Antibody Fv variants against an iron-sulfur cluster assembly protein

The target was an iron-sulfur cluster assembly protein from unclassified Candidatus Peregrinibacteria.

Target sequence, possibly a single domain: MSVYREDIIDLYKNPLNQREIQTPDIAHSGANVLCGDRVRIYLKLADNDDGKIVADASFNGEGCAISIAAASLLTEEIKGMKLEDVLGMNTESMLGILGLTLGPARIKCGVLCLETVQEGIRKVK

Starting Fv, numbered sequentially along each chain: VH: EVQLQQSGAELVKPGASVKISCKASGYTFTDYAMNWVKQSRGKSLEWIGYIYPLLSRINYNQRFKGKATLTVDKSSSTAYIQLNSLTSEDSAVYYCARNSHPILGPMAYWGQGTSVTVSS VL: DIVMTQTTSSLSASLGDRVTISCRASQDISNKLNWYQQKPDGTVKLLLYYASRLQSGVPSRFSGSGSGTDYSLTISNLEPEDIATYYCQQNNVFSSTFGGGTKLEIK

Predicted complex (target, then binder):
């Protein structure tokens, strides 16, 4: 029996942006050993007057409902966002995207996708 | 160009209800949450809550639960706030405002404001 | 709730001056601070976000600084259109709070 809101459960069953981008500018994988979640993030970038932005974002992954819903919503949220703004996101950002408060054990599930995106961005510089 | 056009000023009696509209244009209405903000005379701004049509999600500031009801009409790209059981403390200017991003970010786009005056 | 304090409620300055408006948070907000301008006609515009990042279309004479609990907005070379009230805001998607505002008048 789920303890999560209906939109989280719906996103777990029918994720947004669960697909591969064929020629991504960034592809990066992350995993959380404690809960067994795995995610791979794909970003396509574009230039605008203010620097690089996220033109498209997608993911593949396996894990709990929070992990999948977080990846779905994060990849939707960051489209059009400047890379520096993506790097400024934190745990509070992910809790806000999810619309939930999470206990310490679940926080790692909620932030894995963000950490993976940010690591991917830092690797490319 | 993103534009938010609000309905006109309201003069209402205590105990009544009022409904304010915010018509959006220049973007895909369902993709972004719409915030509502209250400004009482001579006072700061108070966040009331947001409605995010894509997820059918509504998030209220606890102080406004029961006072405010947020709805949308997707076919007309219009967001609404209904204020119930009006008192003089509800007299304010009410703004709609869209975030820079679907859920997060600053309120980058604002309506012109709607004045509500509650008097007997 | 996170309380945002703008201790200066009103200030006067001359055209061409440099002014600084302060904002203090009751706890660390990790640079999640926005600045808004409200003109006398009620029009509200975003000026800065994430403490120091300039919104598109905002003149470069506006700048922001600070970290932790202490933040400021600086306006260099004041112009007549800068007559407005300036609000800081911490933005948490569960809750958002604004400072009390600082009204800027130009002599």

All structures and outcomes described here were predicted computationally, and none was tested experimentally.

1. Heavy-chain T30->R + H101->Y ranked higher than the starting Fv and became the working design. In CDR-H3, tyrosine kept the histidine's packing against target M81 and added a hydrogen bond to target D85. Neither residue at CDR-H1 position 30 contacted the target steadily. The longer reach of the tyrosine hydroxyl was a plausible cause, although the two replacements were not separated.

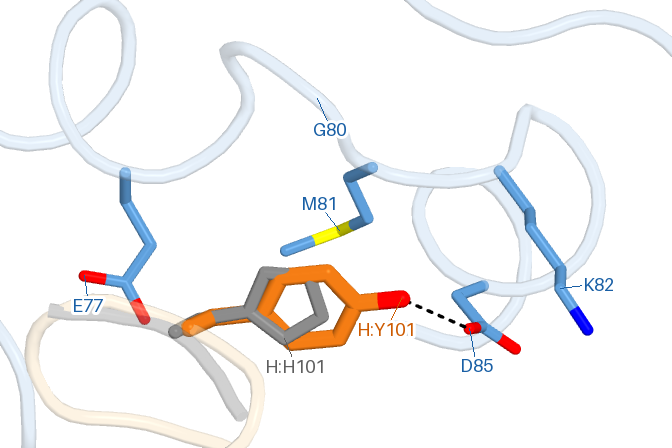
Heavy-chain H101->Y, with the old side chain in gray, the new one in orange, and target E77, G80, M81, K82 and D85 in blue. Throughout, dashed lines are the polar contacts of just the one model drawn; a bond that most other predictions lack is treated as absent in the text.

2. Heavy-chain L55->N ranked far lower than the working design. This CDR-H2 leucine had rested against target L11 and L73, and the variant could not be placed reliably on the target. A polar amide probably suited that hydrophobic patch poorly.

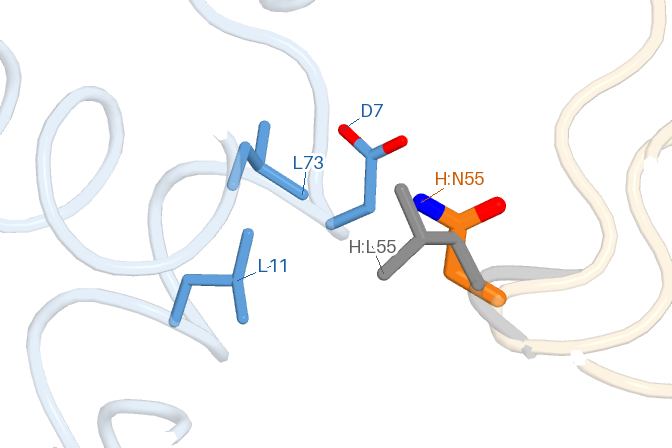
Heavy-chain L55->N, overlaid on the earlier pose, beside target D7, L11 and L73.

3. With heavy-chain Y101->M, the design ranked lower. Methionine still packed against target M81 but lacked the hydrogen bond to target D85, and light-chain Y49 lost its bond to target K82. Hydrophobic packing therefore seemed to be only part of the tyrosine's contribution.

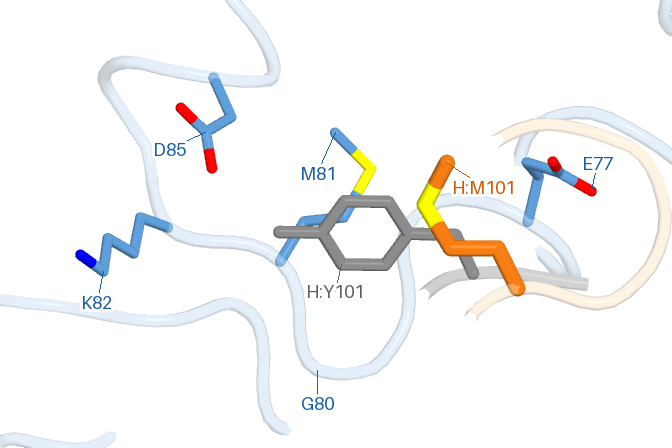
Heavy-chain Y101->M near target M81, K82 and D85.

4. Heavy-chain R57->N + P102->A ranked far lower, and no dependable pose emerged. In CDR-H2, R57 had formed a salt bridge with target D7 and hydrogen bonds to the backbone of target I97 and L98, while P102 in CDR-H3 had lain against target E77. The short, neutral asparagine was unlikely to reproduce the arginine's contacts, but this variant alone could not apportion the loss.

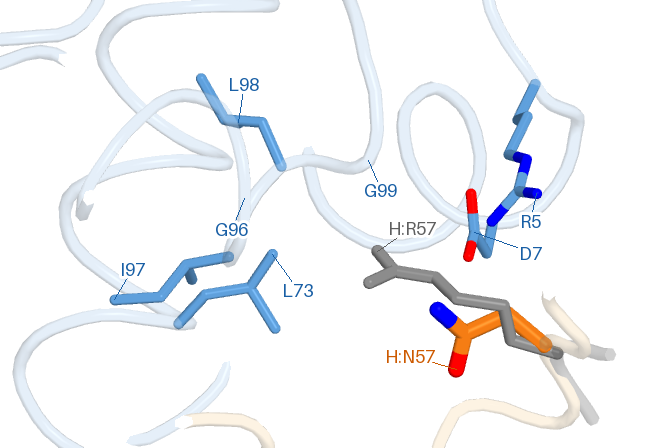
Heavy-chain R57->N, overlaid on the earlier pose, with target R5, D7, I97 and L98.

5. On its own, heavy-chain P102->A ranked lower. Alanine still packed against target E77, so the contacts did not explain the drop; proline may have helped hold the loop in shape. The milder loss suggested that heavy-chain R57->N had contributed to the steep fall of variant 4.

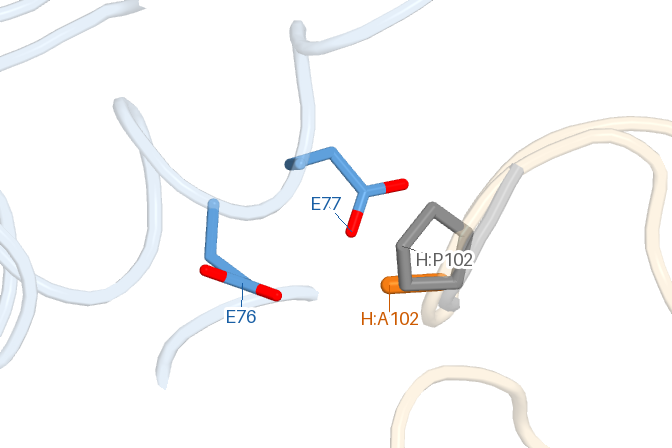
Heavy-chain P102->A beside target E76 and E77.

6. Light-chain V93->A ranked about level with the working design and was not retained. This CDR-L3 position kept its contact with target G96 and gave up the one with target E92, suggesting that a smaller side chain sufficed.

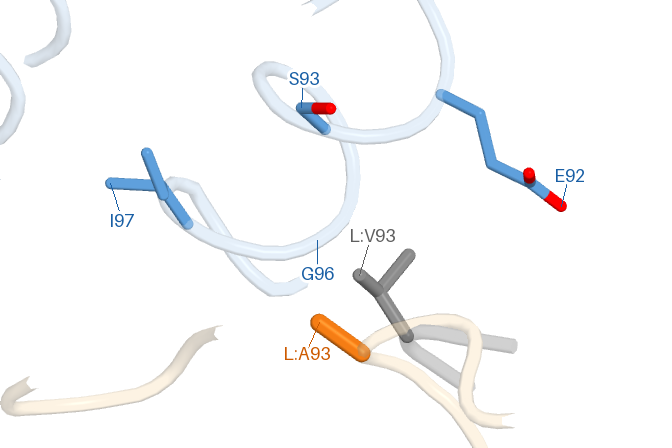
Light-chain V93->A near target E92, S93, G96 and I97.

7. Light-chain R53->P left the ranking essentially unchanged and was not carried forward. The CDR-L2 arginine had formed salt bridges with target E84 and D85, whereas proline made no lasting contact. Those bridges may have contributed little, or new contacts may have compensated: heavy-chain Y101 with target E77, heavy-chain L104 with target G96, and light-chain K32 with the backbone of target G88.

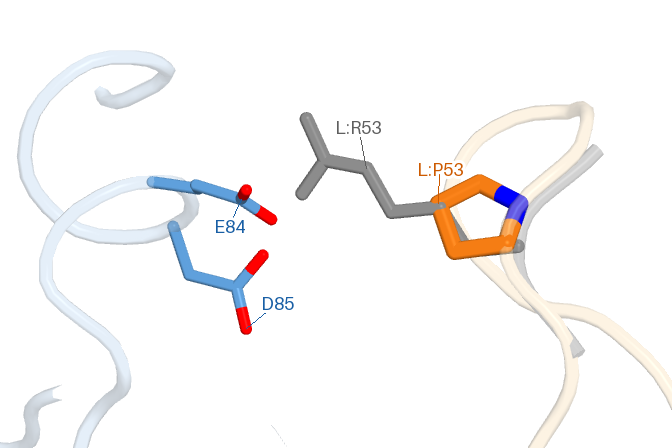
Light-chain R53->P with target E84 and D85.

8. Heavy-chain L54->D + light-chain R53->K + light-chain F94->I ranked far lower, and its placement on the target was uncertain. Heavy-chain L54, in CDR-H2, had only grazed target L16 and E76. Light-chain R53 had paired with target E84 and D85, and light-chain F94, in CDR-L3, had packed against target L95, L100 and T101. Repulsion between the new aspartate and target E76, or loss of the aromatic ring's packing, could have mattered, but no replacement was isolated.

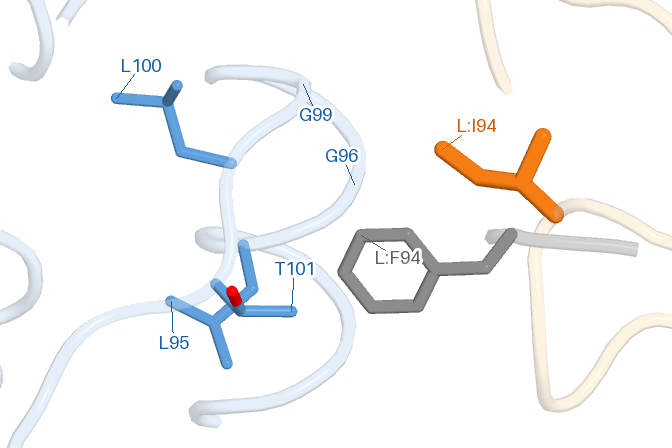
Light-chain F94->I, overlaid on the earlier pose, near target L95, L100 and T101.

9. Heavy-chain D31->T ranked higher and was adopted into the working design. The CDR-H1 aspartate had placed a negative charge close to target E76, whereas threonine made only glancing contact with it. The gain probably reflected relief of charge repulsion more than any new packing.

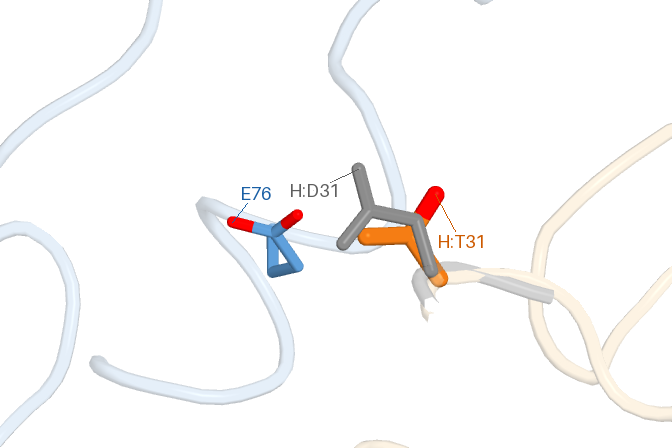
Heavy-chain D31->T beside target E76.

10. Heavy-chain R57->Q + heavy-chain I103->L + light-chain Y50->K ranked far lower than the new working design. Glutamine lost the arginine's bonds to target D7, I97 and L98 and merely brushed target G99. In CDR-H3, leucine kept the backbone hydrogen bond to target E77 but not the packing against target I97. In CDR-L2, lysine formed a salt bridge with target D85, where tyrosine had made no steady contact, while heavy-chain Y101 lost its bond to that aspartate. Any of these losses might have contributed.

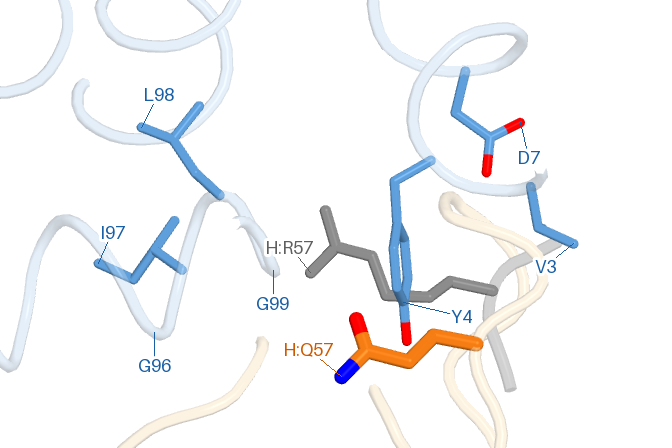
Heavy-chain R57->Q with target D7, I97, L98 and G99.

11. Heavy-chain R57->Q alone also ranked far lower. The salt bridge to target D7 and the hydrogen bonds to the target backbone gave way to faint contacts with target R5, G96, L98 and G99. This replacement could thus have accounted for the fall of variant 10. In this pose, the site apparently needed the charge and reach of arginine.

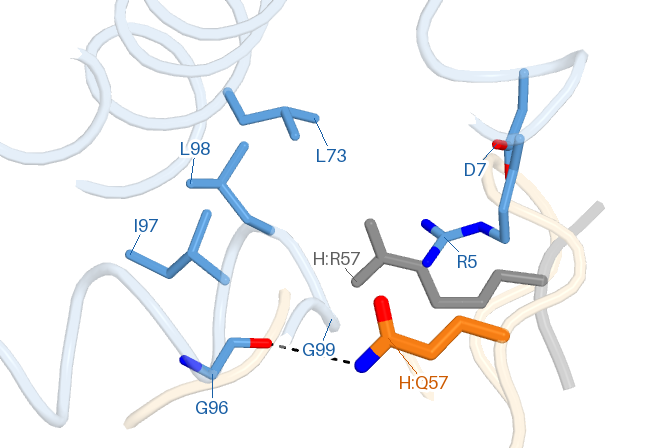
Heavy-chain R57->Q among target R5, D7 and G96 to G99.

12. The heavy-chain pair Y52->R + I103->L ranked lower. At CDR-H2 position 52, tyrosine had skimmed target E76, and arginine did little more, lightly touching target L73 and E76. Leucine preserved the isoleucine's contacts with target E77 and I97. However, heavy-chain L55 lost its packing against target L73, and heavy-chain R57 lost its bonds to target D7 and L98. A second arginine in the loop may have disturbed the first, although an effect of the leucine was not excluded.

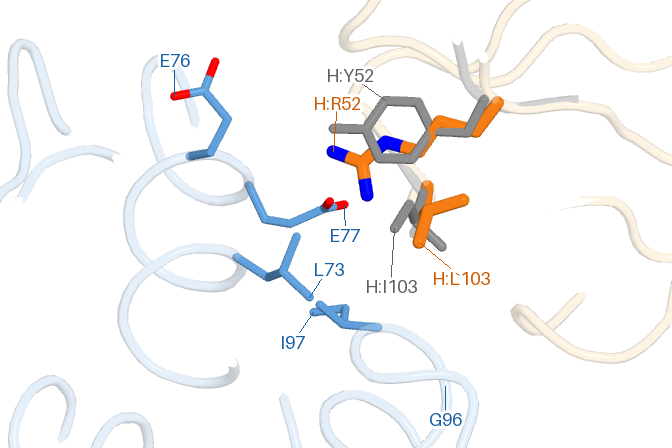
Heavy-chain Y52->R + I103->L near target L73, E76, E77 and I97.

13. Heavy-chain Y101->E + light-chain R53->G + light-chain S56->G ranked far lower, and the pose moved. Glutamate still lay against target M81 but lost the hydrogen bond to target D85. The CDR-L2 glycines removed the arginine's contacts with target E84 and D85 and the serine's marginal contact with target D50. Since light-chain position 53 had tolerated proline, an added negative charge facing an acidic surface was a reasonable suspect, though the glycines might also have loosened their loop.

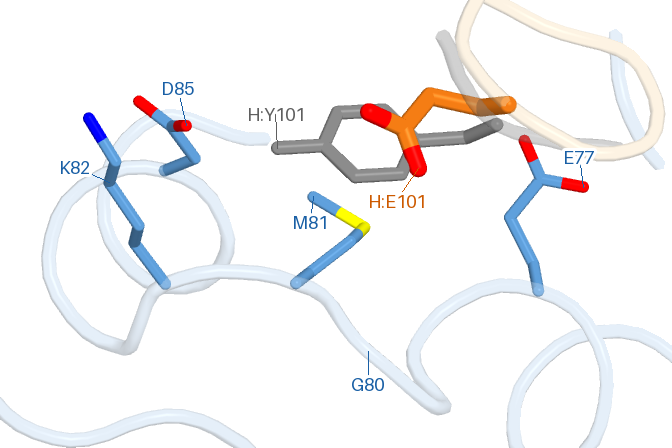
Heavy-chain Y101->E with target E77, M81 and D85.

14. Heavy-chain Y52->R + heavy-chain R57->Q + light-chain Y50->K ranked higher and became the working design. In a shifted pose, heavy-chain R52 exchanged the tyrosine's slight contact with target E76 for hydrogen bonds to the backbone of target G96 and I97. Heavy-chain Q57 again lost the arginine's bonds and only grazed target G99, while light-chain K50 added a salt bridge to target D85. CDR-H3 gained packing against target E76, E77 and G80, although heavy-chain L55 left target L11 and L73 and heavy-chain Y101 lost its bond to target D85. Each replacement had previously appeared in a lower-ranking variant. Together they probably let heavy-chain R52 take over the hold on the target backbone from position 57.

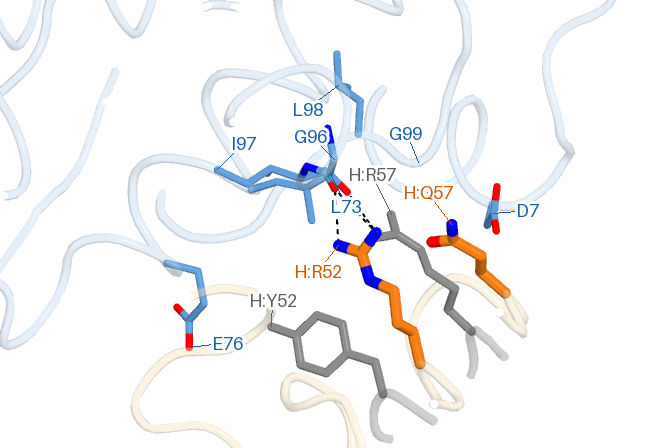
Heavy-chain Y52->R + R57->Q with target D7, E76 and G96 to G99.

Variant 14 was the best overall and ranked far higher than the starting Fv, with a confidently predicted interface. It carried heavy-chain T30->R + D31->T + Y52->R + R57->Q + H101->Y and light-chain Y50->K.

Final sequence: VH: EVQLQQSGAELVKPGASVKISCKASGYTFRTYAMNWVKQSRGKSLEWIGYIRPLLSQINYNQRFKGKATLTVDKSSSTAYIQLNSLTSEDSAVYYCARNSYPILGPMAYWGQGTSVTVSS VL: DIVMTQTTSSLSASLGDRVTISCRASQDISNKLNWYQQKPDGTVKLLLYKASRLQSGVPSRFSGSGSGTDYSLTISNLEPEDIATYYCQQNNVFSSTFGGGTKLEIK

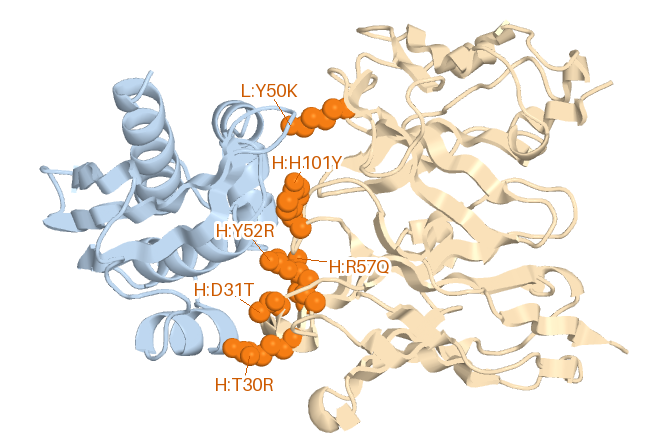
The final complex, with the target in pale blue, the binder in pale orange, and side chains that differ from the start as orange spheres.

The predictions favored an interface centered on heavy-chain CDR-H3: tyrosine at 101 against target G80 and M81, proline at 102, and aliphatic residues at 103 and 104 that packed against target I97 while their backbones bonded to target E77. They also favored one CDR-H2 arginine reaching the target backbone around I97, from heavy-chain position 57 or, in the final combination, 52. The acidic surface was matched by a neutral residue at heavy-chain 31 near target E76, and by light-chain K32 and K50 facing target E92 and D85, respectively. Light-chain positions 53 and 93 tolerated change. Predicted binding suffered when heavy-chain R57 was removed without a substitute arginine, when heavy-chain Y101 or P102 was replaced, and, in the earlier pose, when heavy-chain L55 was made polar. The results also argued against acidic side chains near target E76 or D85 and, less certainly, against arginines at both heavy-chain 52 and 57.